The surface this antibody Fv covers is a helical face of a DUF357 domain-containing protein from a Micrarchaeota archaeon. A hydrophobic patch lies beside a run of small residues, with tyrosines, an aspartate and lysines nearby. All structures and binding effects described here come from computation, and none is an experimental measurement.

Target sequence: MQKSRAEKSLKKLYSRIDDSKSLGHHSRYPDVFNLAMQYAGDAAYYFKKEDYFSSFGCSDYAYGLLDALLILEGKKGDFPE

Starting design: VH: DVQLQESGPSLVKPSQTLSLTCSVTGDSIKYLRWSWIRKFPGNRLEYMGYVFLDWYAYYNPSLKSRISITRDTSKNQYYLDLNSVTTEDTATYYCANPFLEYWGQGTLVTVSA VL: DIVLTQSPATLSVTPGNSVSLSCRASQSVGNKLHWYQQKSHESPRLLIKAASERVSGIPSRFSGSGSGTDFTLSINSVETEDFGMYFCQQSLQLPYTFGGGTKLEIK

Modelled complex:
């Protein structure tokens, strides 16, 4: 249960990272994007350590940061979950 | 059981590029952040940066765009390039895993004419 | 950058005695403060993470305490294998930073 949820969340995050990069968010919103990359790295690390609760928390937070950038630019509908 | 091993030249001339390789065994580098740290004479440690994706790395601002950290996931290796070195870049260079739990043995690089 | 100040710079101790090493941060780092040991010709070894969590395989004579800006590494009944350098490191904010180190040496 925890592993499956954490794995799904991590996959969604990596897809959203690609979406955000394709829109140039790395350049336009560097502080938010860099924070999301920190949490993405943490999520991957915790997943490898089998700490799925922490992995899920980190990946969900990073996803939310990037999702907010899509919302801010009115692009949420262009990149469904 | 992650192991990291630095390799590269031990002597580099001023103005050249210092290039090092970190070989990682016991884990895949593909999804994690992998770091470089250096220790200067006098025991001062400096975090240099990390690579996370083929297109994303963090660099310490103190290195002023002289630094590049890249990776090759097919070889399970990542790399440090430090441009335009001076004698002040003489240090022992370490690679390390996420959260700096496991470090390589370190490699001393001397920058000298 | 967050500056970590370690004191004392050198600490001389007779084996069997206990010591405390100090690390002070220029601003709060919460519990994101970690302790390393480095012996001559070796790489750094993580002892304590998150201020007080002993890493697996580290002897129980090592303990960490503190939060925010003031942190302590304690070594109860120092053994001869404990002599070397000790560094604190913060991971709250990039770039990560290290203290200047404390050299633990035989008295």
């Amino acid at each position: 249960m925890q592993k499956s949820r954490a794995e799904k969340s991590l996959k969604k995050l990596y897809s959203r990272i690609d979406d955000s990069k394709s829109l140039g968010h790395h350049s336009r919103y560097p502080d938010v994007f860099n924070l999301a990359m920190q949490y993405a790295g943490d999520a991957a690390y915790y997943f490898k350590k089998e700490d799925y609760f922490s992995s899920f928390g980190c990946s969900d937070y990073a996803y939310g940061l990037l999702d907010a950038l899509l919302i801010l630019e009115g692009k949420k509908g262009d990149f469904p979950e | 059981d992650v192991q990291l091993q630095e390799s590269g030249p031990s002597l580099v001339k001023p103005s050249q590029t210092l290039s090092l390789t970190c070989s990682v065994t016991g884990d895949s580098i593909k999804y994690l952040r992998w770091s470089w740290i250096r220790k200067f004479p006098g025991n001062r440690l400096e975090y240099m940066g990390y690579v996370f994706l083929d297109w994303y790395a963090y660099y310490n601002p103190s290195l002023k765009s002289r630094i590049s950290i890249t990776r090759d996931t097919s070889k399970n290796q990542y790399y440090l390039d430090l441009n335009s070195v001076t004698t002040e870049d003489t240090a022992t260079y370490y690679c390390a895993n996420p959260f700096l739990e496991y470090w390589g043995q370190g490699t001393l690089v001397t920058v000298s004419a | 950058d967050i500056v970590l100040t370690q004191s004392p710079a050198t600490l001389s101790v007779t084996p069997g005695n206990s010591v405390s090493l100090s690390c002070r941060a220029s601003q709060s780092v919460g519990n994101k403060l970690h302790w390393y040991q480095q012996k001559s010709h070796e790489s750094p070894r993580l002892l304590i993470k998150a201020a007080s969590e002993r890493v697996s395989g580290i002897p129980s004579r090592f303990s960490g305490s503190g939060s925010g800006t003031d942190f302590t590494l304690s070594i109860n009944s120092v053994e001869t294998e404990d002599f070397g350098m000790y560094f604190c490191q913060q991971s709250l904010q990039l770039p990560y930073t290290f203290g200047g180190g404390t050299k633990l040496e035989i008295k």

HC and LC mark the binder's heavy and light chains, numbered sequentially along each chain. At the start, HC F52, W55 and Y56 in CDR-H2 cover the target region spanning I17, K21, H26, F33, N34, M37, A40 and G41. In CDR-H1, HC D27 and R33 form salt bridges with target K48 and D42, respectively. CDR-H3 gathers around target Y45, while LC L94 meets target Q38. Each round is compared with the reference, the best design up to that point.

Round 1 changes F to N at HC position 52, and the predicted effect is strongly negative. The phenylalanine lies over target M37, A40 and G41, where the small alanine and glycine leave room for a ring to approach the helix. With asparagine the complex cannot be placed reliably, so its contacts are unknown. A short polar amide is probably a poor cover for this nonpolar spot.

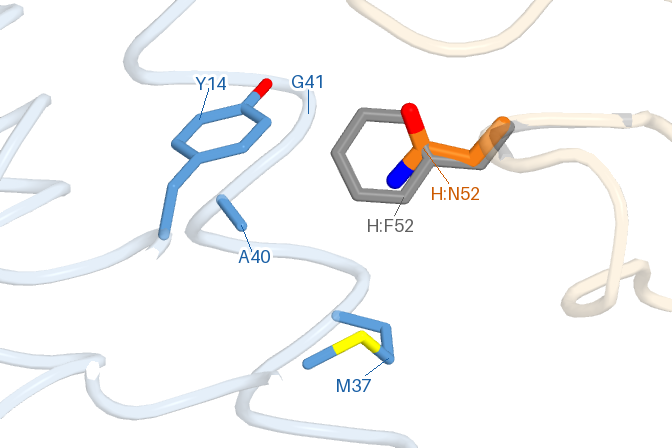
The HC 52 change from F to N, laid onto the earlier design's pose near target Y14, M37, A40 and G41, with the old side chain gray, the new one orange and target residues blue. In every panel, a dashed line is a polar contact in that particular model; the description keeps to bonds found in a majority of the models.

Round 2 combines D to N at HC position 27, F to M at HC position 52 and L to N at HC position 53. The variant ranks far lower, again without a dependable pose. It gives up the charge that pairs with target K48, the ring over M37, and a leucine that grazes I17 and M37. Any of these could matter, so methionine at HC 52 cannot be judged separately.

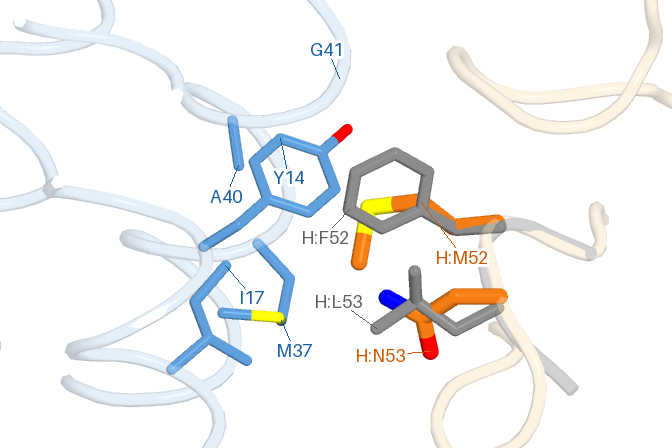
The changes from F to M at HC 52 and L to N at HC 53, laid onto the earlier design's pose near target Y14, I17, M37, A40 and G41.

In round 3, P to N at HC position 98 is predicted to strengthen binding. The proline in CDR-H3 rests against target Y45; asparagine keeps that contact and adds a hydrogen bond to D42. HC R33 also gains contact with target Q38, and HC E101 settles against Y45. The new bond may help, as may freeing the loop from proline's backbone constraint. This variant becomes the reference.

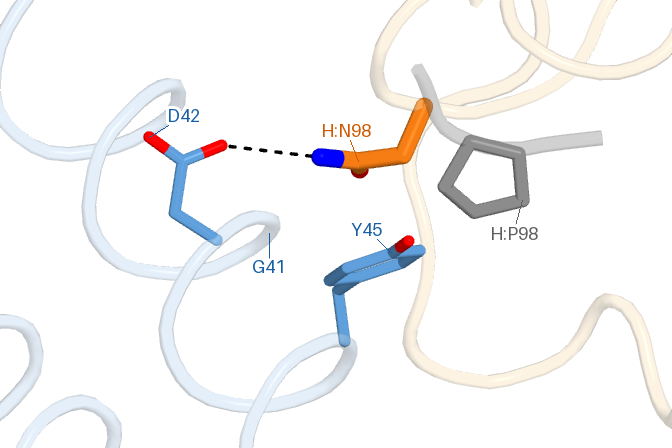
The HC 98 change from P to N, with target G41, D42 and Y45.

Round 4 takes F to Y at HC position 99 and ranks worse. Phenylalanine contacts target D42, Y45 and Y46, whereas tyrosine hydrogen-bonds to D42 and stays against Y45 but leaves Y46. HC E101 gains a salt bridge with target K49, yet HC N98 loses its bond to D42 and HC F52 loses a contact with Y14. In this setting, the hydroxyl seems to trade one bond to D42 for another at some cost in packing.

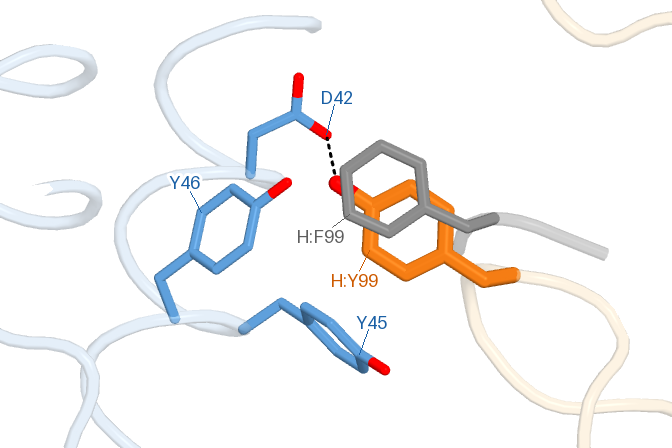
The HC 99 change from F to Y, with target D42, Y45 and Y46.

Round 5 makes Y to L at HC position 31, F to Y at HC position 99 and K to R at LC position 32. Together they are predicted to weaken binding. HC L31 still touches target Y14 but lacks the backbone hydrogen bond seen with tyrosine. HC Y99 again bonds to D42 and leaves Y46, the salt bridge to K49 reappears, and HC N98 slips off Y45. Neither residue at LC 32 engages the target consistently. The result resembles round 4, though the cause is not isolated.

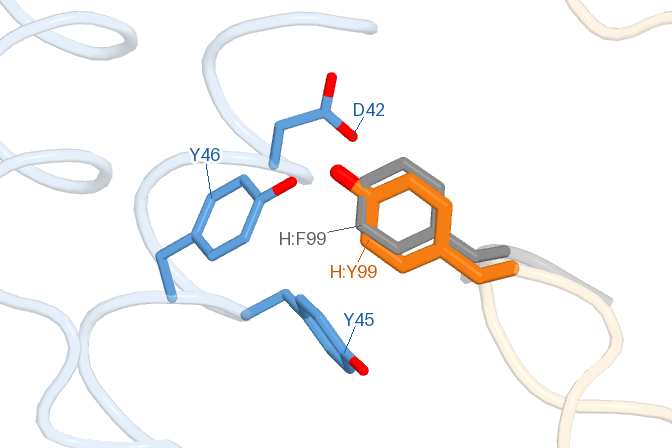
The HC 99 change from F to Y in round 5, with target D42, Y45 and Y46.

With F to L at HC position 99, round 6 ranks lower. Leucine retains target Y45 but reaches neither D42 nor Y46. Contacts also disappear between HC R33 and target Q38, HC F52 and Y14, and HC Y56 and N34. A smaller, branched side chain apparently fills this site less well than the ring.

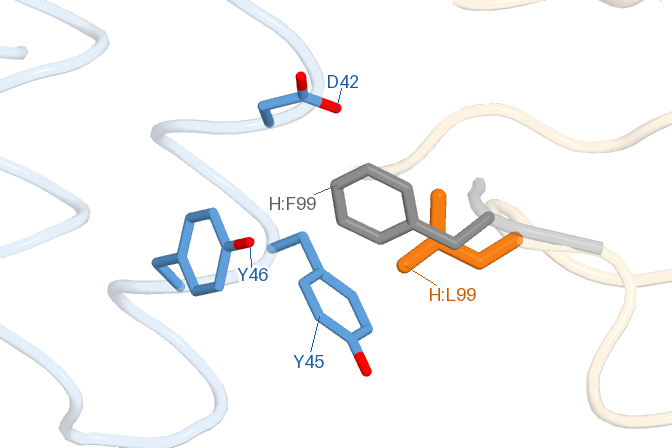
The HC 99 change from F to L, with target D42, Y45 and Y46.

Round 7 changes only Y to L at HC position 31, and predicted binding is essentially unchanged. Leucine keeps the contact with target Y14 while the backbone hydrogen bond goes, suggesting that nonpolar contact is enough here. The reference remains the round 3 design.

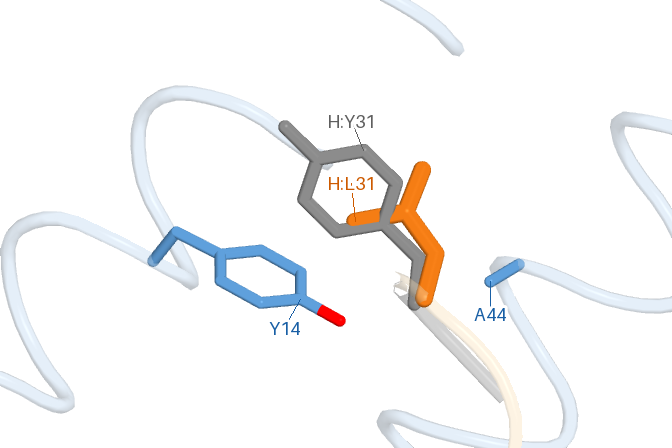
The HC 31 change from Y to L, with target Y14 and A44.

Round 8 combines Y to L at HC position 31, F to Y at HC position 99 and L to F at HC position 100, and the predicted effect is positive. HC L31 touches target Y14, HC Y99 bonds to D42 and lies against Y45, and HC E101 pairs with K49. HC N98 loses its contacts with D42 and Y45, and HC F52 leaves Y14. Position 100 has no persistent target contact before or after, so the contacts do not explain the gain.

Because the other changes are neutral or unfavorable alone, HC F100 may be supporting the loop from within the antibody, but it is not tested by itself. All three changes enter the reference.

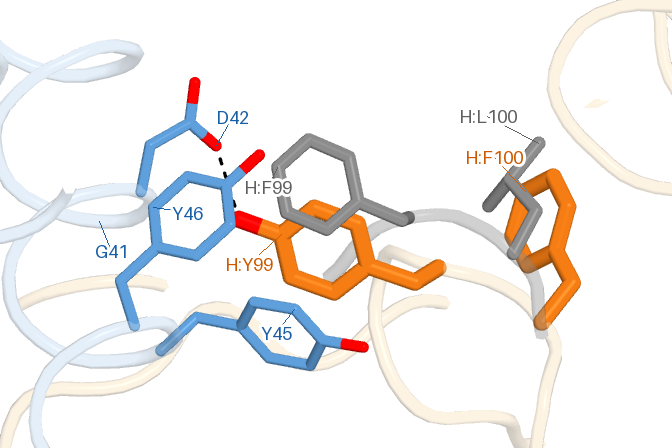
The changes from F to Y at HC 99 and L to F at HC 100, with target G41, D42, Y45 and Y46.

In round 9, R to H at HC position 33 ranks about level with the reference. Histidine keeps the contacts with target Q38 and G41, shifts a hydrogen bond from the backbone of Q38 to that of M37, and gives up the salt bridge with D42. That charge pair therefore looks dispensable, at least with HC Y99 available to bond to D42. The reference keeps arginine.

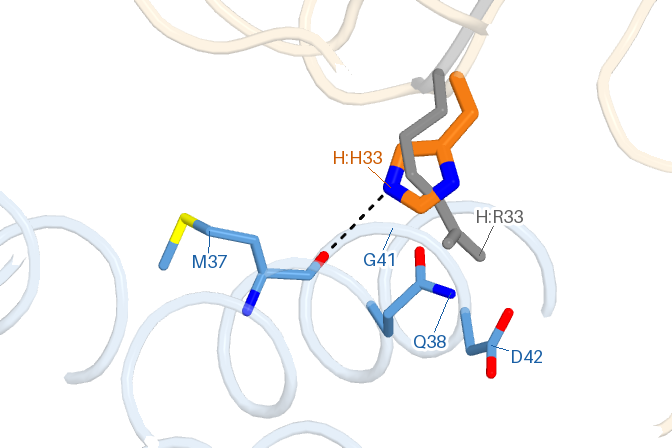
The HC 33 change from R to H, with target M37, Q38, G41 and D42.

Round 10 changes Y to D at HC position 102, with a neutral predicted effect. Tyrosine only brushes target K49, and aspartate forms no lasting contact despite its complementary charge. HC Y99 adds a hydrogen bond to the backbone of D42 without improving the rank. The change is not kept.

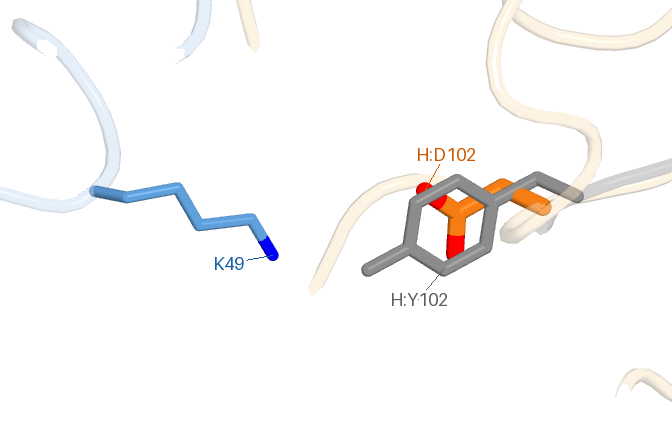
The HC 102 change from Y to D, with target K49.

Y to M at HC position 99, in round 11, is predicted to weaken binding. Methionine contacts target Y45 and Y46, and HC N98 returns to Y45, but the hydrogen bond from position 99 to D42 is gone. Reaching Y46 is evidently not enough. Together with round 6, this suggests a preference for an aromatic ring, with the value of the hydroxyl depending on the surrounding loop.

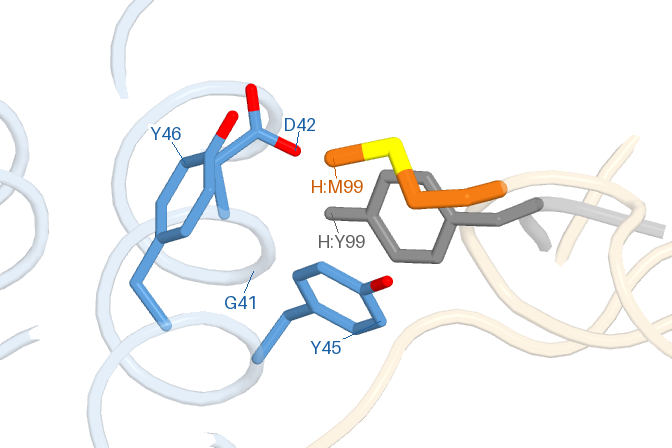
The HC 99 change from Y to M, with target G41, D42, Y45 and Y46.

Round 12, Y to L at HC position 56, ranks far worse. Tyrosine lies against target F33, N34 and M37 and hydrogen-bonds to N34. Leucine keeps F33 and M37 but loses N34 entirely, while HC R33 leaves target G41 and LC L94 leaves Q38. This site appears to need both the breadth of a ring and a polar tip, although the change does not separate the two.

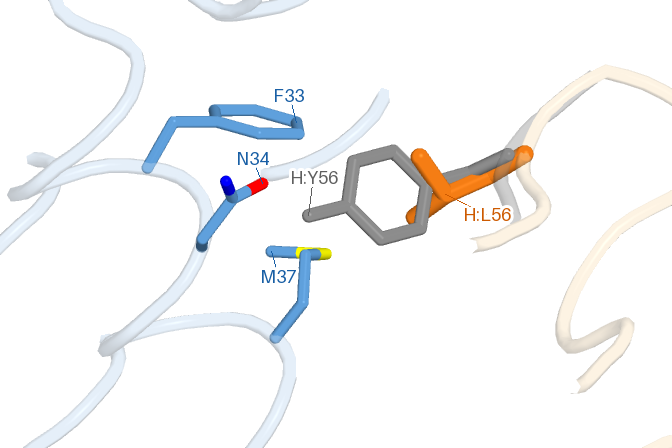
The HC 56 change from Y to L, with target F33, N34 and M37.

Round 13 changes N to Y at HC position 98 and ranks higher. Neither residue makes a sustained target contact in this background. Elsewhere, HC L53 gains contact with target M37 and LC L94 loses Q38. An indirect effect on loop shape is plausible, but the contacts give no clear explanation. The variant becomes the reference.

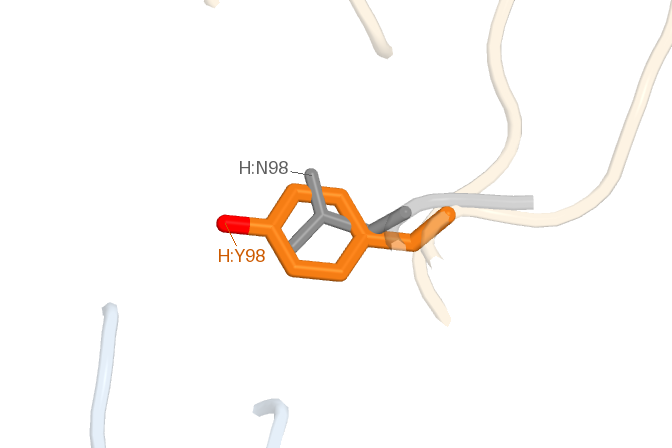
The HC 98 change from N to Y, with no target residue close enough to be drawn.

Round 14 brings together F to N at HC position 52, L to F at HC position 53 and E to Q at HC position 101. Predicted binding weakens sharply, and no trustworthy pose emerges. The changes affect both side chains on target M37 and remove the charge that pairs with K49. Asparagine at HC 52 may be enough to explain the loss, given round 1, so the other changes remain unresolved.

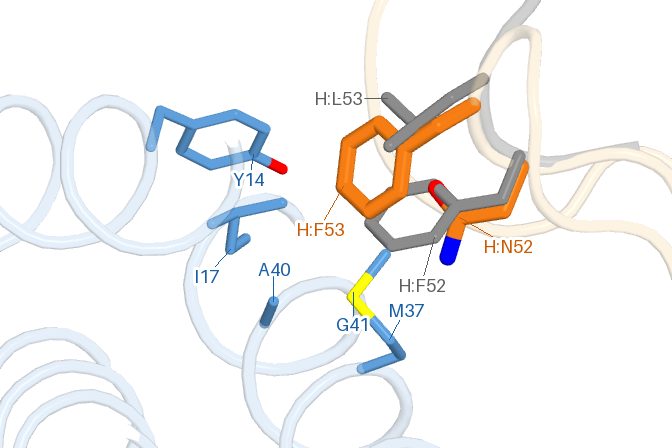
The changes from F to N at HC 52 and L to F at HC 53, laid onto the earlier design's pose near target Y14, I17, M37, A40 and G41.

Round 15 makes L to P at HC position 32, Y to T at HC position 99 and Y to F at HC position 102, and ranks much lower. HC L32 spans target A44, Y45 and K48, whereas proline reaches only A44. HC T99 touches Y45 without bonding to D42, and HC F102 loses the faint contact with K49. HC Y98 moves against Y45, but HC E101 lets go of it and HC L53 leaves M37. Thinner coverage around Y45 is a likely cause, though no single change can be blamed.

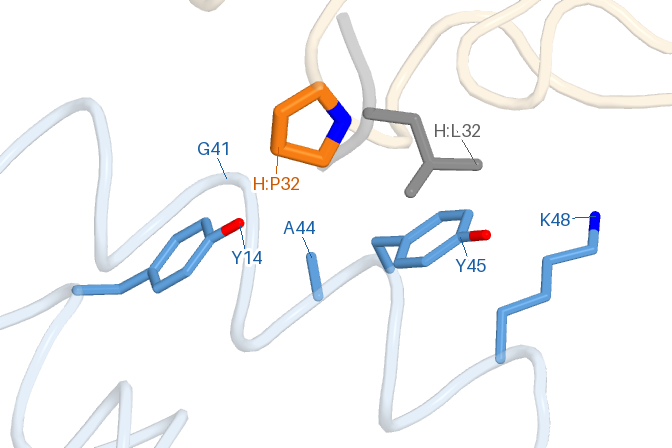
The HC 32 change from L to P, with target Y14, G41, A44, Y45 and K48.

The best design overall is the round 13 variant, which ranks far better than the start and has a confidently predicted interface. It carries Y to L at HC position 31, P to Y at HC position 98, F to Y at HC position 99 and L to F at HC position 100.

Final design: VH: DVQLQESGPSLVKPSQTLSLTCSVTGDSIKLLRWSWIRKFPGNRLEYMGYVFLDWYAYYNPSLKSRISITRDTSKNQYYLDLNSVTTEDTATYYCANYYFEYWGQGTLVTVSA VL: DIVLTQSPATLSVTPGNSVSLSCRASQSVGNKLHWYQQKSHESPRLLIKAASERVSGIPSRFSGSGSGTDFTLSINSVETEDFGMYFCQQSLQLPYTFGGGTKLEIK

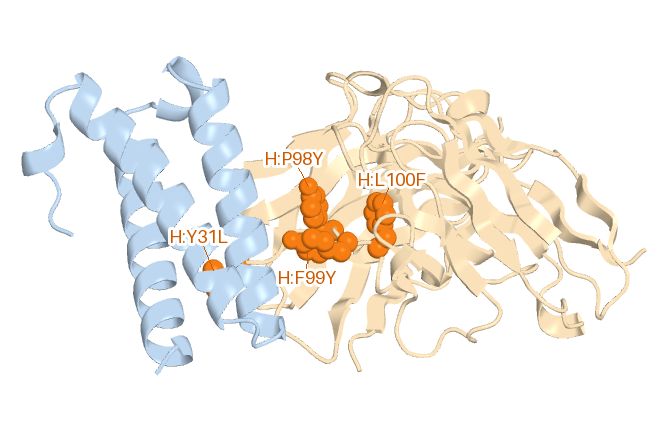
The whole final complex, with the target pale blue, the binder pale orange and the side chains that differ from the start as orange spheres.

The predictions favor aromatic cover of the target's hydrophobic patch: phenylalanine at HC 52 over M37, A40 and G41, and tyrosine at HC 56 against F33 and M37, bonding to N34. Around target D42 and Y45 they favor a ring at HC 99, with tyrosine succeeding in the company of HC F100. Tyrosine is preferred at HC 98, although neither it nor HC F100 holds a direct target contact.

HC W55 on target I17, K21 and F33, HC L32 beside Y45, and the acidic HC D27 and E101 opposite K48 and K49 all persist in the final model, but their individual worth is untested. HC 31, 33 and 102 tolerate the single changes tried. The predictions argue against a small polar residue at HC 52, leucine at HC 56 and non-aromatic residues at HC 99, and against assuming that an added hydrogen bond or a nearby opposite charge will improve a design.